Engineer: The target is a DsrE/DsrF-like family protein from Sulfobacillus thermosulfidooxidans, with this sequence: MRSALIVLSRFTSEPYSVRGILHMAREMAKHGVNVEVLALSTGIEVFRKNGEYADLFGPLLRELQGLGIRLAACTNAMKTAELTKDDMFPADLYVIGGQEVIARSRYGYQILTF

The starting design is a 64-residue minibinder: MYEFKSVDQRMRPLVAAQRAMEQVEREGNKELARALYDFQPDAGAAELLEYLRANGVDVDPDRL

A model of the two together, with the target as the first chain:
Amino acid sequence: MRSALIVLSRFTSEPYSVRGILHMAREMAKHGVNVEVLALSTGIEVFRKNGEYADLFGPLLRELQGLGIRLAACTNAMKTAELTKDDMFPADLYVIGGQEVIARSRYGYQILTF
Amino acid sequence: MYEFKSVDQRMRPLVAAQRAMEQVEREGNKELARALYDFQPDAGAAELLEYLRANGVDVDPDRL
Repeated sequence: MRSALIVLSRFTSEPYSVRGILHMAREMAKHGVNVEVLALSTGIEVFRKNGEYADLFGPLLRELQGLGIRLAACTNAMKTAELTKDDMFPADLYVIGGQEVIARSRYGYQILTF
Repeated sequence: MYEFKSVDQRMRPLVAAQRAMEQVEREGNKELARALYDFQPDAGAAELLEYLRANGVDVDPDRL
């Protein structure tokens, strides 16, 4: 794969799988894959600032951005979670999640849903 | 037939391993889920697959 859209659709009270998904994104980028991470549904919680997991995820999200990974937030997921941009780690893109999946698929991205 | 290993071929086992670890977590096996994530930080895809299989997790390395 040359480009991957990693869709993060789930966030739980023990978010070990989320951390593992972000570590996978980092490895893909280090191997020259063009990576975007799209958070939708409850996955939007990965971006929550000042939450229980902000100290775990904030530094990792910054590291991913430093590697050129684009972070995308689904605006419908933000509305459902009652998150504004001020409540969140600053994503690179704010999109309707389903439309973004279609757009990346049309550009030949591998879509990997978690 | 001549074949180069693409980035895709190198990354498929990593994706498959991550899906397997996610499934262990969803099934509520907290002890194994924690052990897998404690093992993971610097492990390569082959090492992760071997560890998963040694712990009874069946992994399809071609699953995306």

How does it sit?

Analyst: The structures and binding effects are all computed, not measured, and may be mistaken. On the binder's first helix, M11, L14 and V15 cover a largely hydrophobic target patch including M24, M28 and L112. Binder Q18 and E25 hydrogen-bond to target S17, and binder R19 to the backbone of target T113. From the second helix, R34 and Y37 rest against target Y16.

Engineer: Does a candidate with E25D and Y37H retain less affinity than this baseline?

Analyst: Yes, less is predicted, and no reliable pose emerges. Shortening binder E25 may break its bonds to target S17, while histidine offers less surface than tyrosine to target Y16, S17 and G20.

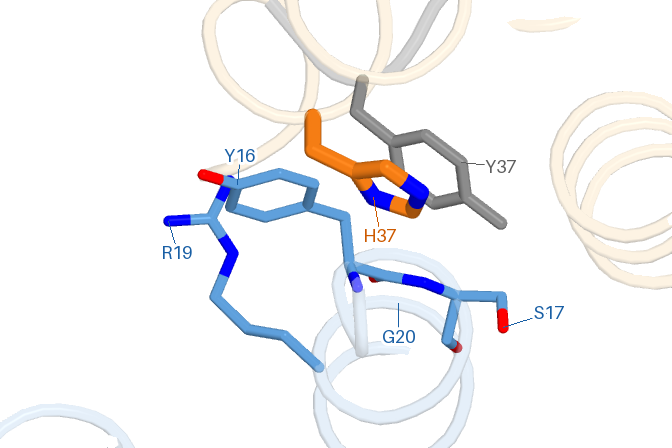
Y37H beside target Y16, S17, R19 and G20, with the old side chain gray, the new one orange and target residues blue. Each close-up shows one of several predicted models, with close polar atoms joined by dashes; the text follows the consensus of the predictions, so the two can differ.

Engineer: Should I expect E25Q with Y37H to leave binding intact, or change it?

Analyst: Expect a change for the worse, again without a dependable pose. Glutamine preserves glutamate's length, so suspicion falls on the shared Y37H, though neither replacement is isolated.

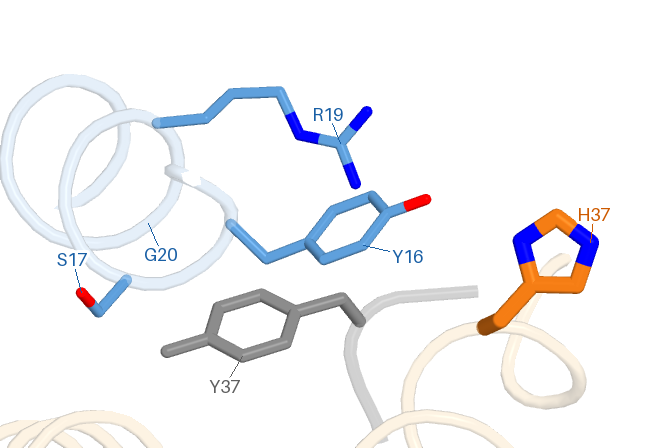
Y37H laid onto the earlier design's pose, near target Y16, S17, R19 and G20.

Engineer: Describe how R10L with P41Q binds compared with the baseline.

Analyst: More tightly, as modelled, so both carry forward. Binder L10 settles against target H31, which arginine only grazed. Q41, replacing a proline with no lasting contact, lies along target R19 and H23 and makes a backbone hydrogen bond to target R26. The pose shifts, and binder D8 gains a salt bridge with target R2.

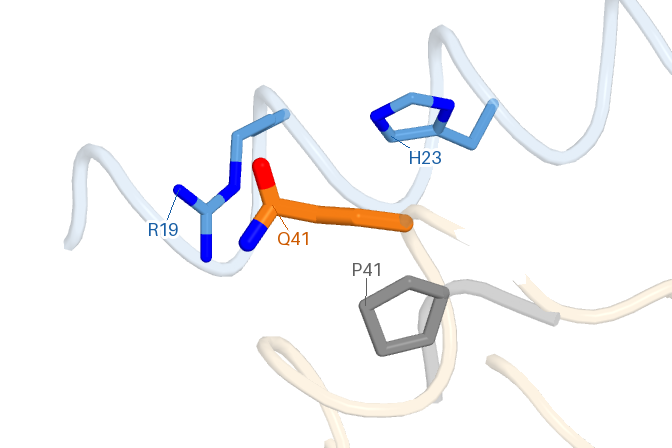
P41Q beside target R19 and H23.

Engineer: Would E22T with A43Q bind weaker or stronger?

Analyst: Weaker, the prediction says. Binder E22 hydrogen-bonds to target S17, which the shorter threonine scarcely reaches. Loop position 43 only brushes target E27 either way, but binder Q40 loses contact with target G20.

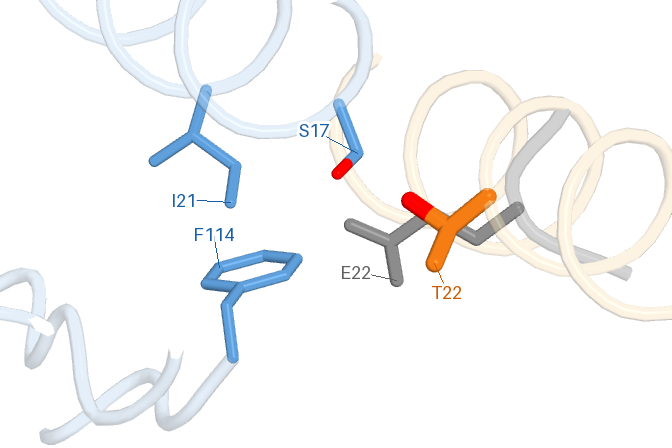
E22T near target S17, I21 and F114.

Engineer: Is it correct that E25A with L48I outperforms the baseline?

Analyst: No, it is predicted to underperform badly, with no trustworthy pose. Binder E25 now touches target E14, so removing a like charge might seem helpful. Perhaps the lost contact matters more, or isoleucine disturbs the third helix, where L48 has no regular target partner.

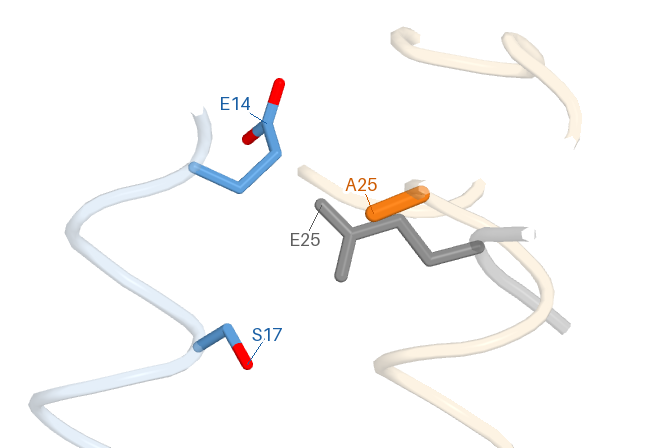
E25A near target E14 and S17.

Engineer: Does V7A with A45S retain less affinity?

Analyst: No, about the same is predicted, and the baseline stays. Alanine loosens binder position 7's packing on target R2, while S45 hydrogen-bonds to target E27, which alanine only skimmed. The effects may cancel, or both be small.

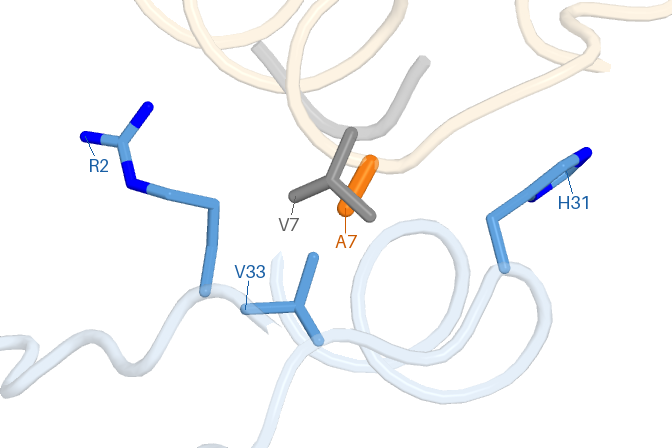
V7A near target R2, H31 and V33.

Engineer: Would R34S with G44F leave binding intact?

Analyst: It is modelled as much worse, with no settled pose. Serine probably cannot cover target Y16 as binder R34 does, although it removes a like charge near target R19. Phenylalanine could also crowd the binder's loop beside target E27.

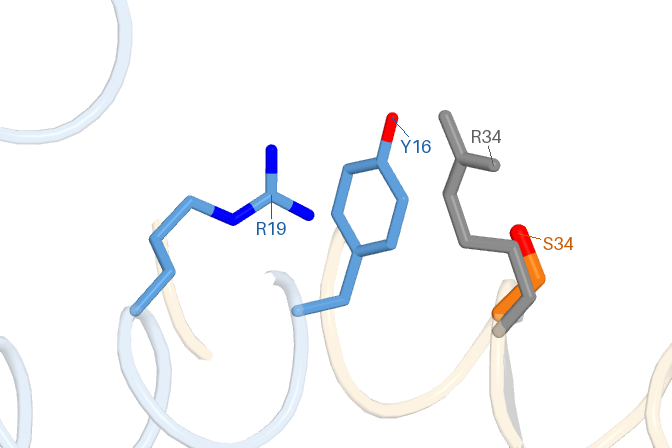
R34S laid onto the earlier design's pose, near target Y16 and R19.

Engineer: How does A20R with G44D compare?

Analyst: It is predicted to bind more tightly and becomes the baseline. Binder position 20 stays off the target, and 44 still just grazes target E27. Elsewhere, binder L14 gains target M24, while several contacts go, including binder E22's bond to target S17. The contacts offer no clear explanation.

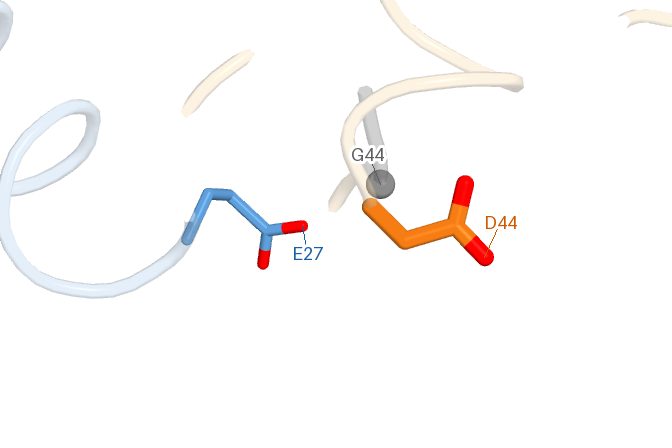
G44D near target E27.

Engineer: Would E25G with Y37L be weaker or stronger?

Analyst: Far weaker, by prediction, and the pose becomes uncertain. Leucine lacks the ring that binder Y37 lays on target Y16 and S17. E25 hardly touches the target now, but glycine could destabilize its helix.

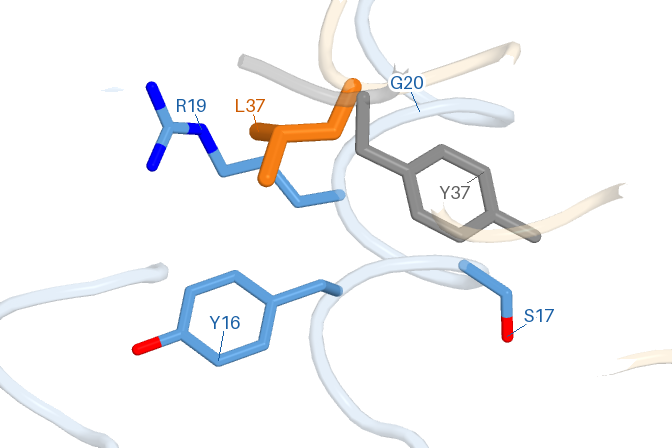
Y37L beside target Y16, S17, R19 and G20.

Engineer: Does Q18F with R19Q outperform the baseline?

Analyst: No, computed binding falls steeply, leaving no credible pose. Binder Q18 fits against target G20, I21, M24 and F114 while bonding to the backbone of target S17; phenylalanine is bulkier and cannot make that bond. Shortening binder R19 may also cost its bond to target T113.

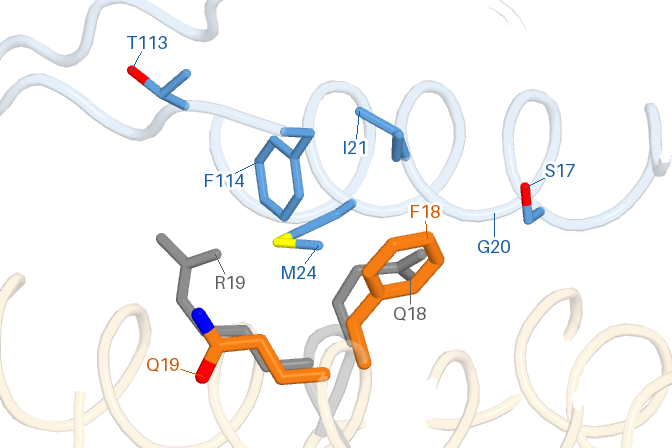
Q18F and R19Q among target S17, G20, I21, M24, T113 and F114.

Engineer: Does P13F with D42E retain less affinity?

Analyst: No, it is predicted to hold much more, and both are kept. Neither position steadily touches the target, before or after. Binder L14 gains target E27 and M28, though binder Q18 loses target M24. Removing a proline from the first helix plausibly improves its shape, but D42E may contribute too.

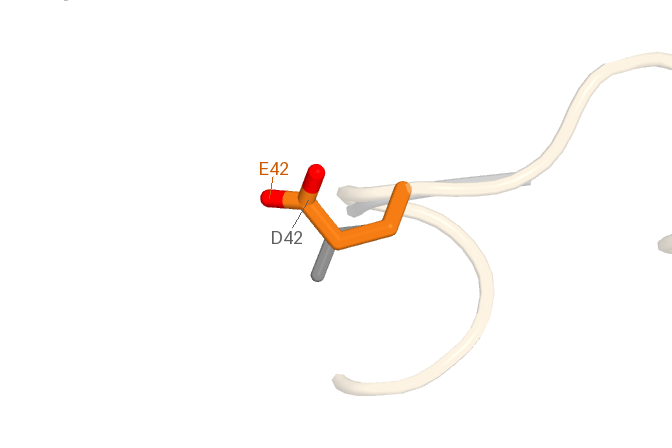
D42E, with no target residue close enough to draw.

Engineer: Should I expect K30P with A54E to change binding?

Analyst: Expect it to stay roughly intact, so the baseline stands. These positions, in the binder's second and third helices, have no persistent target contact with either side chain.

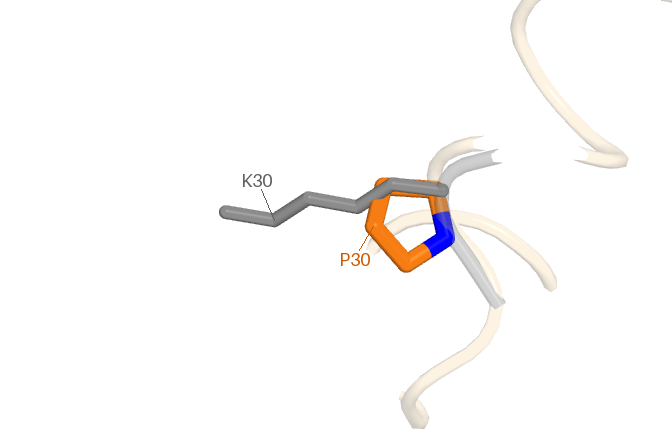
K30P, with no target residue near enough to show.

Engineer: Describe how L10Q with A45L binds.

Analyst: Much more weakly, as modelled. Binder Q10 still meets target H31, but is more polar. L45 reaches target H31 as well as E27, yet loses alanine's backbone hydrogen bond to the latter. Binder L14 also leaves target M24, so the added bulk may push the helices out of place.

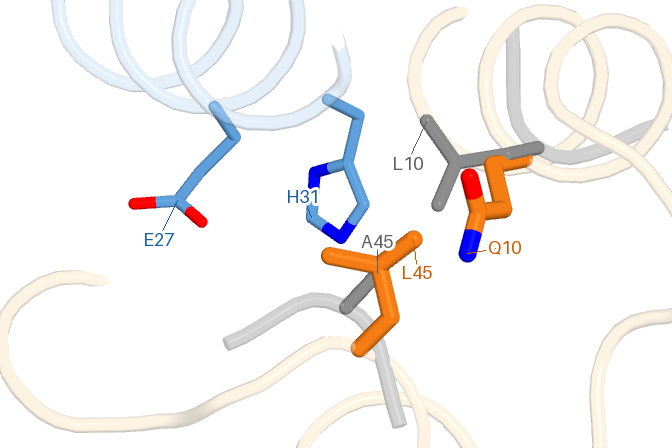
A45L and L10Q beside target E27 and H31.

Engineer: Would M11Y with R19Q bind weaker or stronger?

Analyst: Far weaker, most likely, on these predictions. Binder Y11 keeps methionine's contacts with target R2, M28 and V33, and adds target A4, L112 and a hydrogen bond to Q110. But binder Q19 loses the bond to target T113 and nearly lets go of target F114. Both R19Q candidates fare badly, which implicates it without clearing tyrosine.

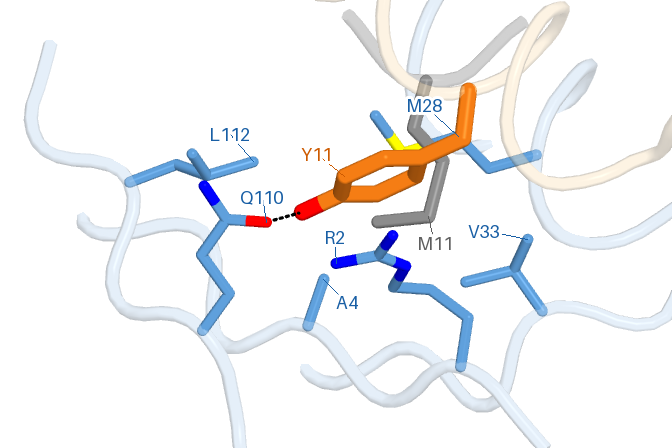
M11Y among target R2, A4, M28, V33, Q110 and L112.

Engineer: Is it correct that L10F with R34M outperforms the baseline?

Analyst: No, it is predicted to underperform. Binder M34 still touches target Y16 but lacks arginine's hydrogen bond to it. F10 spreads from target H31 onto E27, possibly displacing binder A45, which loses its hold there.

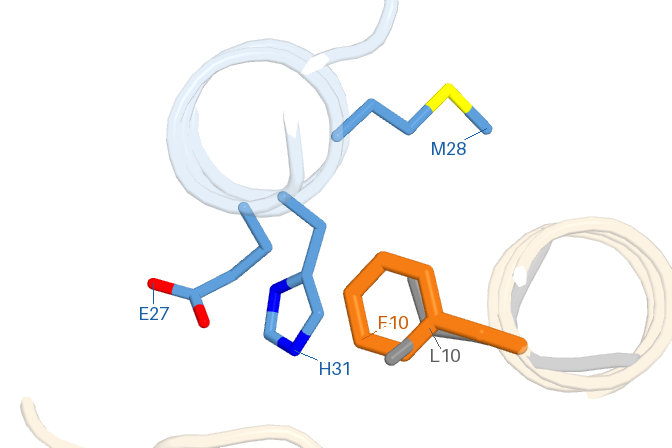
L10F beside target E27, M28 and H31.

Engineer: Does E25Q with Q41W retain less affinity?

Analyst: Yes, less is predicted. Binder Q25 removes the like charge beside target E14, and W41 covers more, including target H23, R26 and L60. However, glutamine's hydrogen bond to target R19 goes, as do binder Y37's packing on target G20 and A45's on target E27. The large ring may unseat its neighbors.

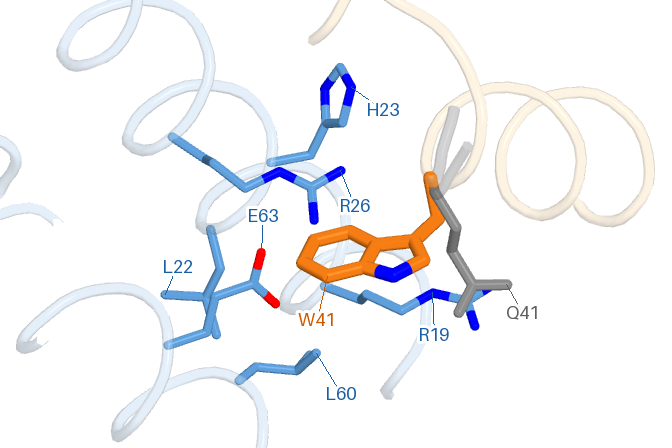
Q41W near target R19, L22, H23, R26, L60 and E63.

Engineer: Would L36F, F39L and Y51W together leave binding intact, or change it?

Analyst: They change predicted binding for the better, and all three carry forward. None has a lasting target contact, so they may repack the binder's second and third helices. Binder Q18 regains target M24, and binder Q40 adds a backbone hydrogen bond to target R26.

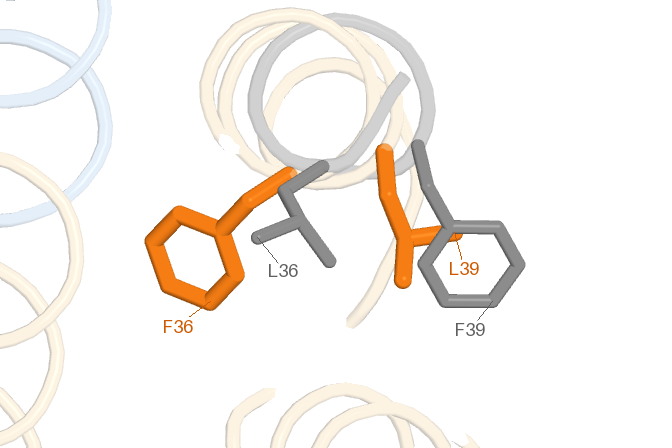
L36F and F39L, with no target residue close enough to draw.

Engineer: How does Q41E with D44G compare?

Analyst: It is modelled to bind much as the baseline does, and is not adopted. Binder E41 loses target R19 but keeps target H23 and the backbone bond to target R26. Position 44 still only brushes target E27. This suggests neither that R19 contact nor binder D44 is essential.

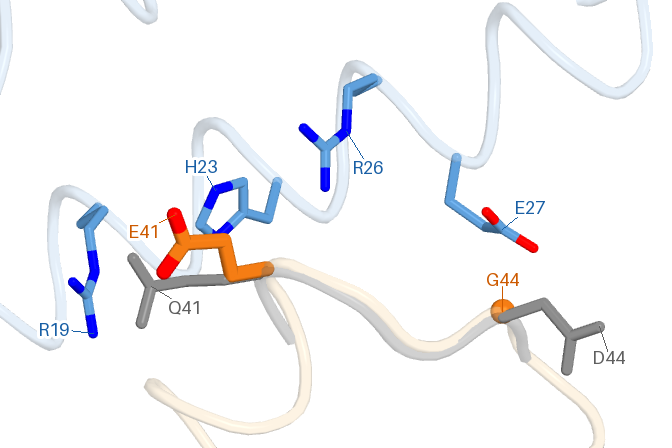
Q41E and D44G near target R19, H23, R26 and E27.

Engineer: Which design is best overall?

Analyst: The one carrying R10L, P13F, A20R, L36F, F39L, P41Q, D42E, G44D and Y51W. Its modelled interface is confident, and it is predicted to bind far better than the start.

Its sequence is: MYEFKSVDQLMRFLVAAQRRMEQVEREGNKELARAFYDLQQEADAAELLEWLRANGVDVDPDRL

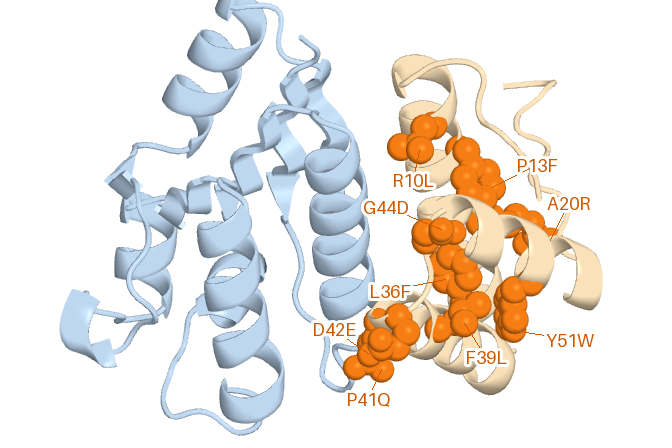
The final complex, with the target pale blue, the binder pale orange and side chains that differ from the start as orange spheres.

Engineer: What does this target want from a binder?

Analyst: The predictions favor a first helix with aliphatic L10, M11, L14 and V15 against target H31, M28, M24 and L112. Beside them, binder Q18 and R19 supply long polar side chains that reach the backbone of target S17 and T113. On the second helix, they favor R34 and aromatic Y37 against target Y16, and glutamine, or perhaps glutamate, at 41 against target H23, followed by a small residue at 45 beside target E27. Binder D8, E22 and D38 offer acids to target R2, R10 and R19, respectively.

Away from the interface, the favored designs drop proline 13 and rearrange the hydrophobic residues at 36, 39 and 51. The predictions discourage shortening binder R19, replacing E25, R34 or Y37, and adding bulk at 11, 18, 41 or 45, or an aromatic ring at 10, even where that adds contacts. Since replacements always come in groups, each single-position preference remains an inference.